# A helical minibinder against GTP cyclohydrolase 1 type 2

The binder covers an exposed helix on GTP cyclohydrolase 1 type 2 from Peptoniphilaceae. This surface runs from a pair of lysines, past valine and alanine, toward acidic side chains, with two aromatic loop residues alongside.

Target sequence: MSYLKVEIFVPKKYVVELANDLNEADILKEGCYDYAFSTMEVEGHWRPLEGANPFDGTVGQVQTRPEVKMEFRIKEEEREEVQRIIDRVHPYEVPVVNYIPLA

Starting binder, 91 residues: SKEVERNRKEINSVSRAWMANVRKSDTEDELRKAAEKHIARLGKLIEKFDLVDAIKSILLGRLSILRIFLELFPAFADLVKQVEKLIKKVQ

Structure prediction before any mutation:
């Protein structure tokens, strides 16, 4: 049984819906516990380069955005369902999501 | 049971309306109004439902995760207290 660590970077106002949808799908269930996830407040940093549409920052300047990093563990076979839930809830067209194999 | 499944669907419907309002919220004031509406809707469901153990469990999960979310916003401390009152009603 292979496990993945999932890391989702998301604006904090979406954390509740993401947690609820993941938990409803039994993704956040571990034994006799559910809603099993961790959060960390982070600052996202990026600089738009020429060719970017800088409606979210200034070309040439590093931008900072407060976000939440949600972390939890899943079974490898749950990955596709997790990605579908993230895509439905997350406000970005291309959410930043990491799937990290665990021993 | 069929009644539990209907109630779960109602909770999910209220949650989808909450999500739609969150997506439309561009300011903290708009997000606060969305949260107030969501708390009010959950409160109405709590008064409407037969609070059997299965429904209590669903509602307590949803209310406690909402409380955690609202605590991320210092300006929403009064809303946290409203959610805590709803939690006590369900318990």
């Amino acid at each position: 049984m292979s496990y993945l660590k999932v890391e989702i970077f998301v604006p904090k106002k979406y954390v509740v819906e993401l947690a609820n949808d993941l938990n409803e799908a039994d993704i956040l269930k571990e034994g006799c516990y559910d809603y099993a996830f961790s959060t960390m407040e982070v600052e996202g940093h990026w600089r738009p380069l020429e060719g970017a549409n800088p409606f979210d920052g200034t070309v040439g300047q590093v931008q900072t955005r407060p976000e939440v990093k949600m972390e939890f563990r899943i079974k490898e076979e749950e990955r596709e369902e997790v990605q579908r839930i993230i895509d439905r809830v997350h406000p970005y067209e291309v959410p930043v999501v990491n799937y990290i194999p665990l021993a | 049971s069929k009644e539990v499944e209907r109630n779960r669907k109602e909770i999910n419907s209220v949650s989808r309306a909450w999500m739609a309002n969150v997506r439309k919220s561009d300011t903290e004031d708009e997000l606060r109004k969305a949260a107030e509406k969501h708390i009010a809707r959950l409160g109405k469901l709590i008064e409407k439902f037969d609070l059997v153990d299965a429904i209590k469990s669903i509602l307590l999960g949803r209310l406690s995760i909402l409380r955690i979310f609202l605590e991320l916003f210092p300006a929403f401390a009064d809303l946290v207290k409203q959610v805590e009152k709803l939690i006590k009603k369900v318990q």

The binder meets the target mainly through its first and third helices. All structures and binding outcomes here are computed by a model rather than measured.

## Design 1: L66->E

Changing L66->E in binder helix 3 is expected to reduce affinity greatly. The leucine has no consistent target contact, yet with glutamate the binder cannot be placed reliably. A charge here may disturb the binder's own packing or be costly to bury near the interface.

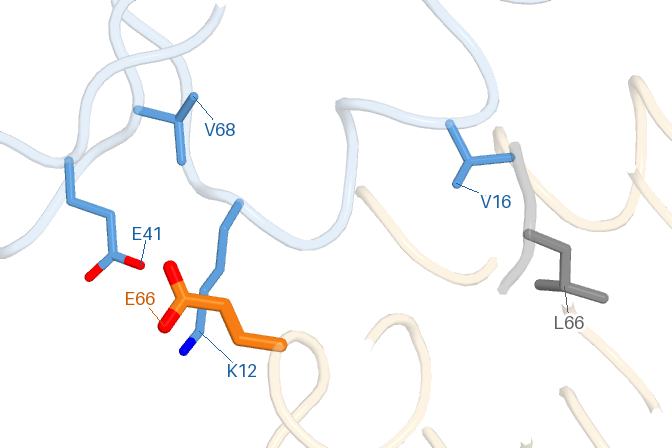
L66->E laid onto the earlier design's pose, with the old side chain gray, the new one orange and target K12, V16, E41 and V68 blue. Here and below, any dashes link polar atoms that lie close in one sampled model; the description keeps to bonds found in a majority of the models.

## Design 2: G61->K

With G61->K in helix 3, predicted affinity is much lower. The glycine only grazes target Y35, and the lysine variant has no dependable bound arrangement. There may be too little room for a long side chain beside the aromatic ring.

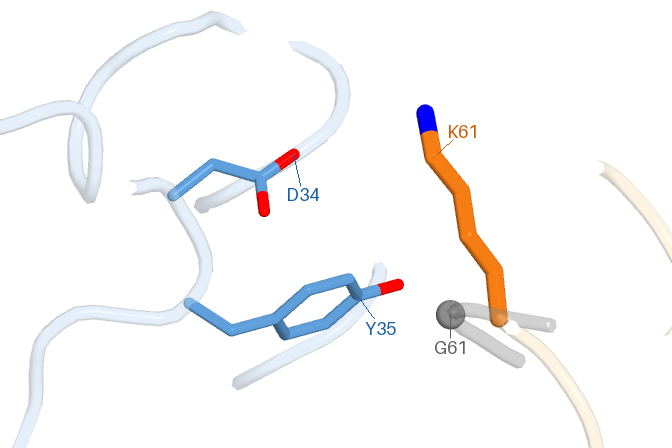
G61->K with target D34 and Y35.

## Design 3: D26->N

The loop change D26->N leaves predicted affinity about the same. Neither aspartate nor its neutral amide counterpart keeps contact with the target, so this charge appears to matter little.

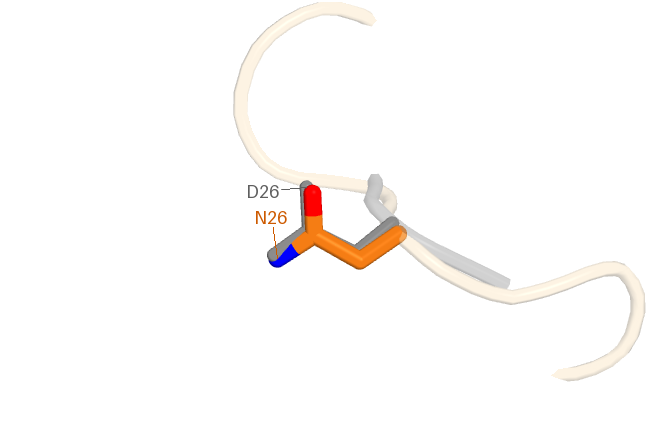
D26->N, with no target residue close enough to draw.

## Design 4: G61->P

G61->P is expected to hurt. Glycine's light touch on target Y35 gives way to an uncertain placement of the binder. Proline can distort a helix, but since lysine also fares poorly, lack of space may be the common cause.

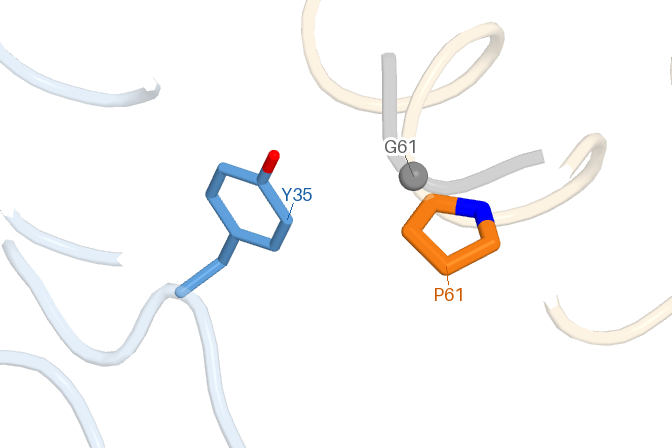
G61->P with target Y35.

## Design 5: I65->L

Predicted affinity holds roughly steady with I65->L in helix 3. Isoleucine rests against target A19, Y35 and F37, whereas leucine meets V16 and Y35. This hydrophobic patch seems to accept either isomer.

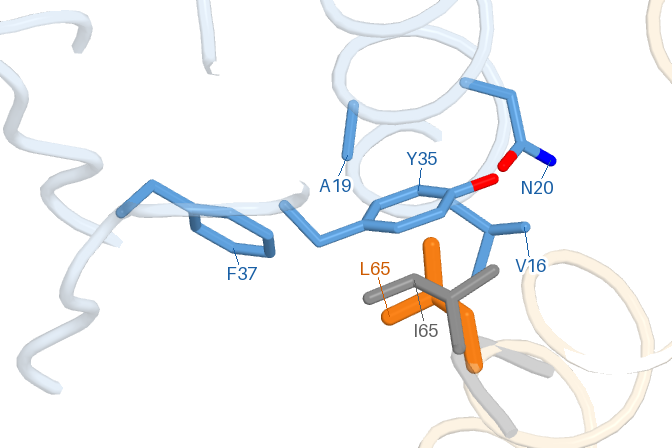
I65->L with target V16, A19, N20, Y35 and F37.

## Design 6: R41->K

R41->K in helix 2 is expected to make little difference. The change preserves the positive charge, and neither side chain engages the target consistently.

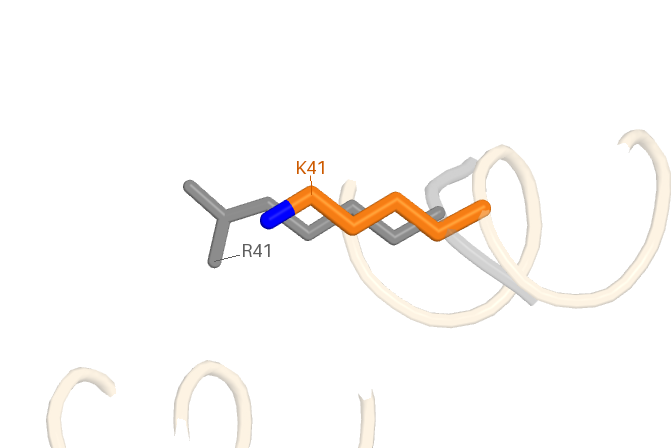
R41->K, with no target residue near enough to show.

## Design 7: F73->W

After F73->W in the loop following helix 3, predicted affinity is essentially unchanged. Phenylalanine lies against target K12, and the larger tryptophan also reaches K13. Aromatic rings can cover the hydrocarbon stems of lysines, but the wider coverage brings no evident benefit.

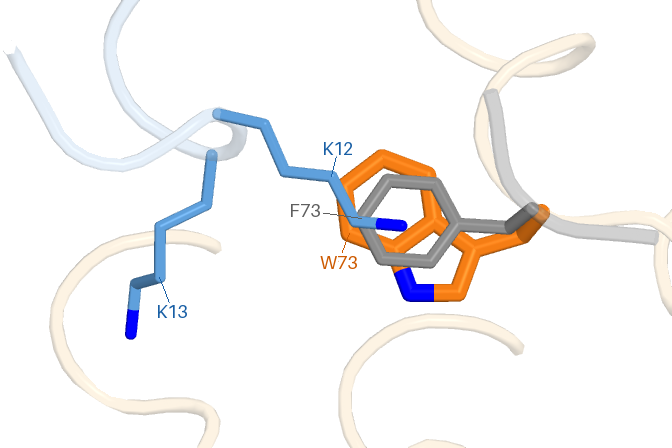
F73->W with target K12 and K13.

## Design 8: M19->R

M19->R in helix 1 is expected neither to help nor to hurt. Arginine retains methionine's packing against target E17 and adds salt bridges to E17 and D21, while binder I65 picks up target V16. However, the arginine also approaches positively charged target R88. That repulsion, with the cost of stripping water from charges, may cancel the gain.

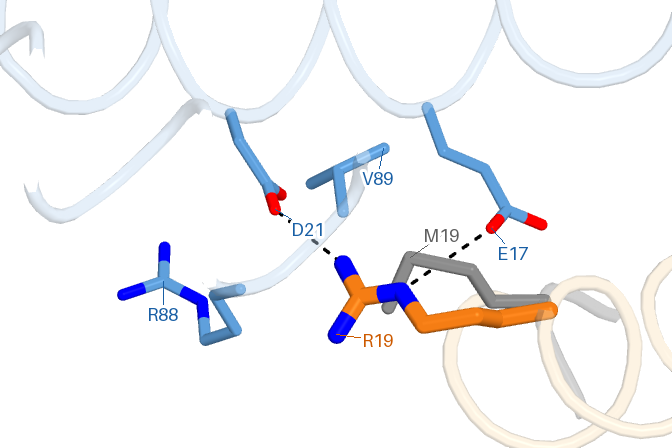
M19->R with target E17, D21, R88 and V89.

## Design 9: F69->W

Changing F69->W in helix 3 yields similar predicted affinity. Phenylalanine contacts target K12, K13 and V16. Tryptophan keeps the latter two and hydrogen-bonds to the K12 backbone, apparently an even trade.

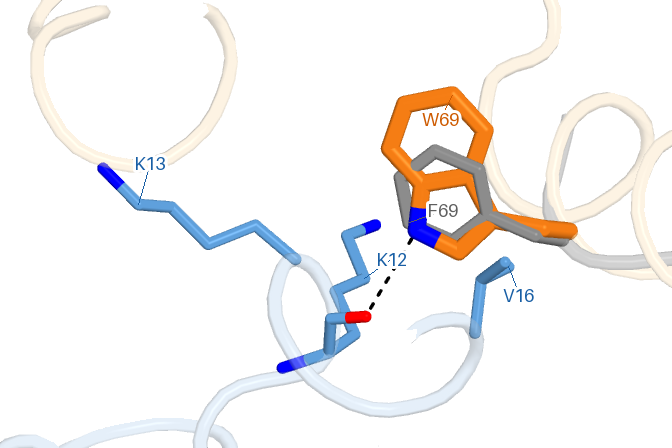
F69->W with target K12, K13 and V16.

## Design 10: R62->M

Predicted affinity stays about level with R62->M in helix 3. Arginine lies against target N20 and forms a salt bridge with E24, while methionine finds no lasting partner. The binder shifts: its M19 reaches target V16, its R23 engages K13 and E17, and its I65 leaves A19. The new contacts may compensate for those lost.

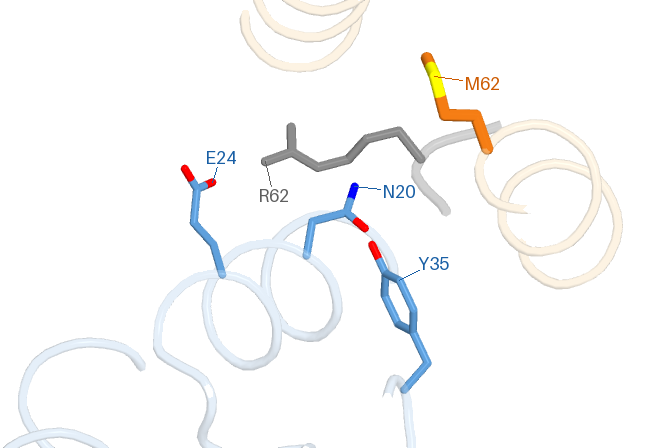
R62->M with target N20, E24 and Y35.

## Design 11: V22->P

Predicted affinity decreases with V22->P in helix 1. Valine sits against target K13 and hydrogen-bonds to it through the binder backbone. With proline, no clear binding mode emerges, perhaps because the ring distorts the helix end that holds this lysine.

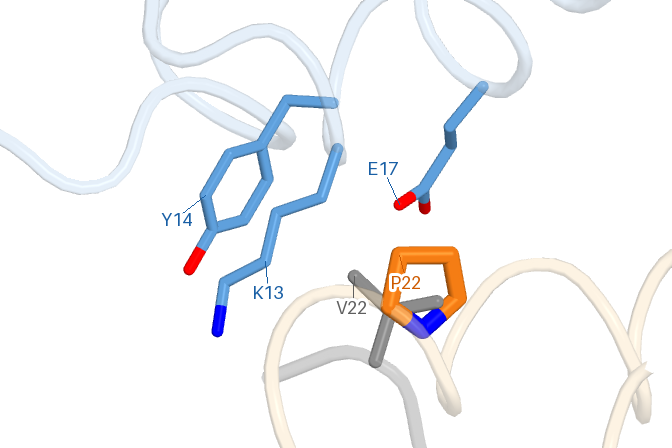
V22->P with target K13, Y14 and E17.

## Design 12: R23->L

R23->L in helix 1 is expected to reduce affinity. Arginine donates hydrogen bonds to the target backbone at R88 and V89, which a leucine side chain cannot do. Losing that polar reach may explain why the modelled complex becomes uncertain. No change has been kept up to this point, so the starting binder remains the best design so far.

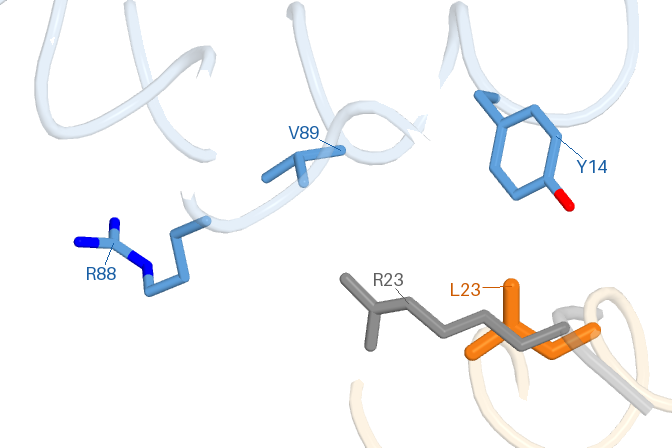
R23->L with target Y14, R88 and V89.

## Design 13: M19->Y

With M19->Y in helix 1, predicted affinity is much higher. Tyrosine preserves the packing against target E17 and adds a hydrogen bond to N20. Binder R16 also gains salt bridges to target E17 and D21, although it comes near the like charge of R88.

Unlike methionine or arginine, tyrosine offers a rigid, neutral ring with a polar tip, which may suit a surface of mixed charges. The change is carried forward.

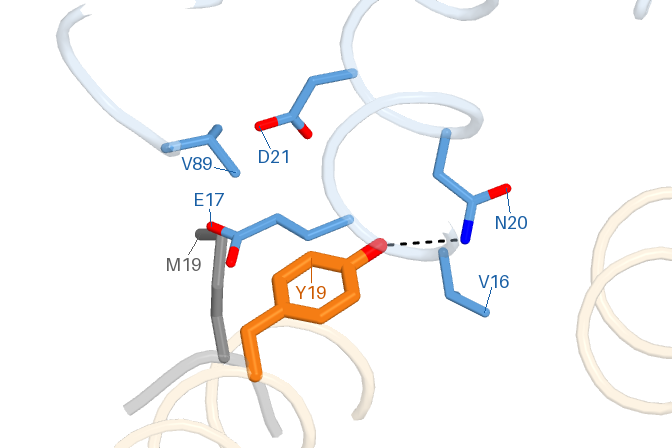
M19->Y with target V16, E17, N20, D21 and V89.

## Design 14: W18->F

Adding W18->F in helix 1 is expected to enhance affinity. Tryptophan only brushes target V16, whereas phenylalanine settles against it, and binder L31 regains contact with target K13. The smaller ring probably allows a closer fit. The best design so far now carries W18->F + M19->Y.

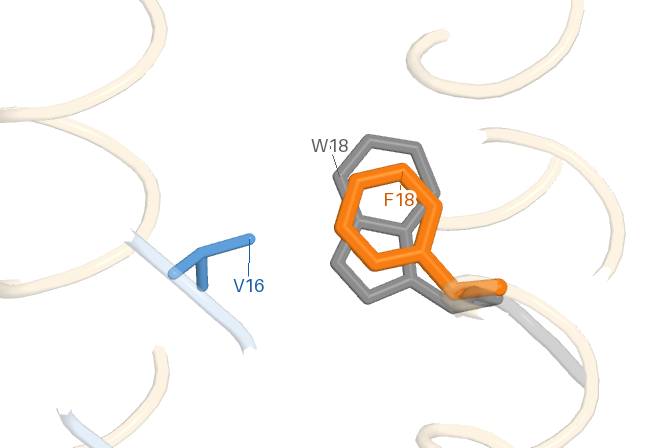
W18->F with target V16.

## Design 15: V22->D

On that background, V22->D makes predicted affinity decrease sharply. Aspartate might seem a natural partner for target K13, but it scarcely reaches the lysine and loses valine's packing and backbone hydrogen bond.

Binder S25 also loses its hydrogen bond to K13, Y19 its bond to target N20, and R16 its salt bridge to target E17. New contacts from binder N12 and R16 to target E24 do not make up for this. Together with the proline result, this suggests that valine helps seat helix 1, and it is retained.

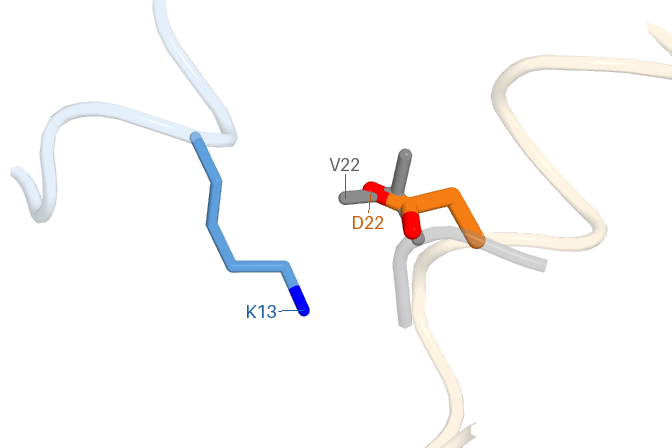
V22->D with target K13.

## Design 16: F69->G

Predicted affinity increases with F69->G in helix 3. The ring's packing against target K13 and V16 disappears, leaving only a faint contact with V16. Elsewhere, binder L72 gains target V15 and V68, and binder R23 gains Y14.

Removing bulk may let neighbouring residues approach the target more closely, which tryptophan at this position would not allow. The change joins the other two in the best design so far.

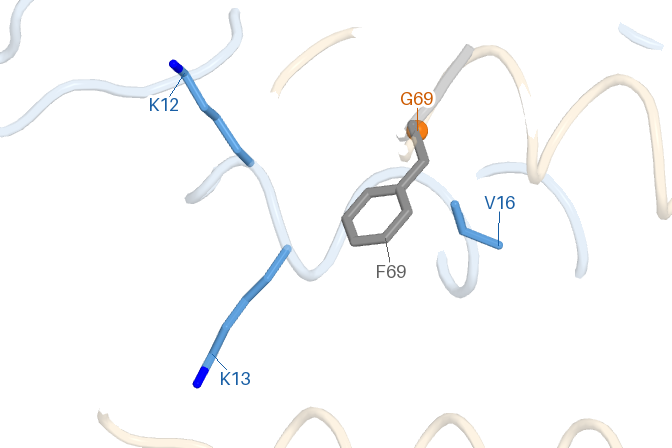
F69->G with target K12, K13 and V16.

## Design 17: I65->L

In this new setting, I65->L leaves predicted affinity about where it was. Leucine keeps isoleucine's contacts with target V16, A19, Y35 and F37 and adds N20. Binder Y19 and R62 also make further contact with N20, but binder R8 loses its salt bridge to target E24 and R23 leaves target Y14. Gains and losses seem to balance, and isoleucine stays.

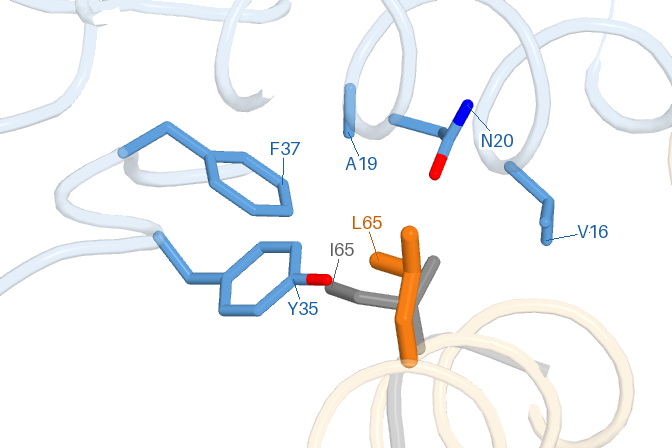
I65->L with target V16, A19, N20, Y35 and F37.

## Design 18: I65->Y

I65->Y is expected to hurt substantially. Tyrosine still meets target Y35 and F37 and adds a hydrogen bond to the Y35 backbone, but it gives up V16 and A19. Its long, polar-tipped ring probably fits poorly where isoleucine and leucine span the target's helix and loop. The change is not kept.

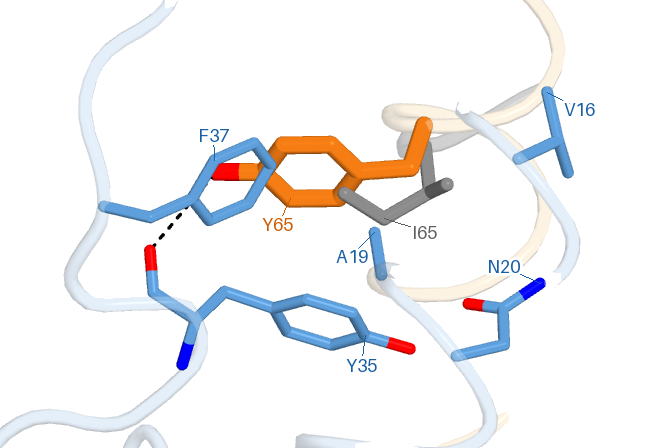
I65->Y with target V16, A19, N20, Y35 and F37.

## The resulting binder: W18->F + M19->Y + F69->G

Design 16 is the best overall, with a confidently modelled interface and much higher predicted affinity than the starting binder.

Final sequence: SKEVERNRKEINSVSRAFYANVRKSDTEDELRKAAEKHIARLGKLIEKFDLVDAIKSILLGRLSILRIGLELFPAFADLVKQVEKLIKKVQ

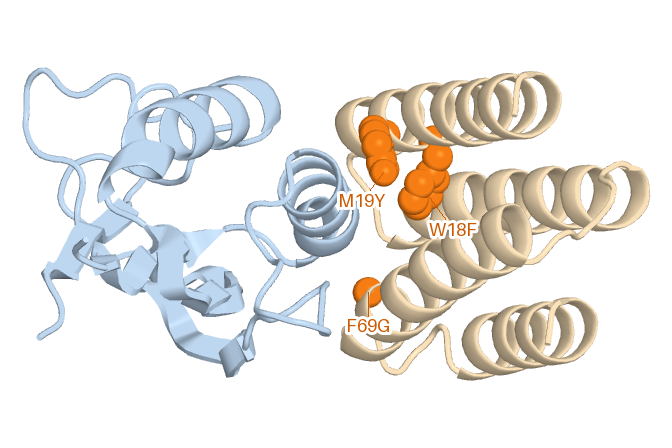
The whole final complex, with the target pale blue, the binder pale orange and side chains that differ from the start as orange spheres.

## What this target wants from a binder

Around target V16, the predictions favor close fit over bulk. Phenylalanine is preferred to tryptophan at binder position 18, and glycine to a large ring at 69. Position 65 suits a branched aliphatic side chain, isoleucine or leucine, reaching toward target Y35. Nearby position 61 does best as glycine among the residues tried.

At the lysine end, the favored design holds target K13 through packing by binder V22, L31 and F73 and backbone hydrogen bonds from V22 and S25. Binder L72 and F73 cover target K12.

On the polar stretch, the predictions favor tyrosine at binder position 19, lying against target E17 and hydrogen-bonding to N20, and arginine over leucine at 23. Binder R8, R16 and R62 pair with target acids, although the R62 salt bridge appears dispensable in the starting design.

The predictions argue against proline at binder positions 22 and 61, aspartate at 22, lysine at 61, tyrosine at 65 and glutamate at 66. An added salt bridge or hydrogen bond does not by itself ensure higher predicted affinity. Each favored change here also comes with new contacts from other binder residues.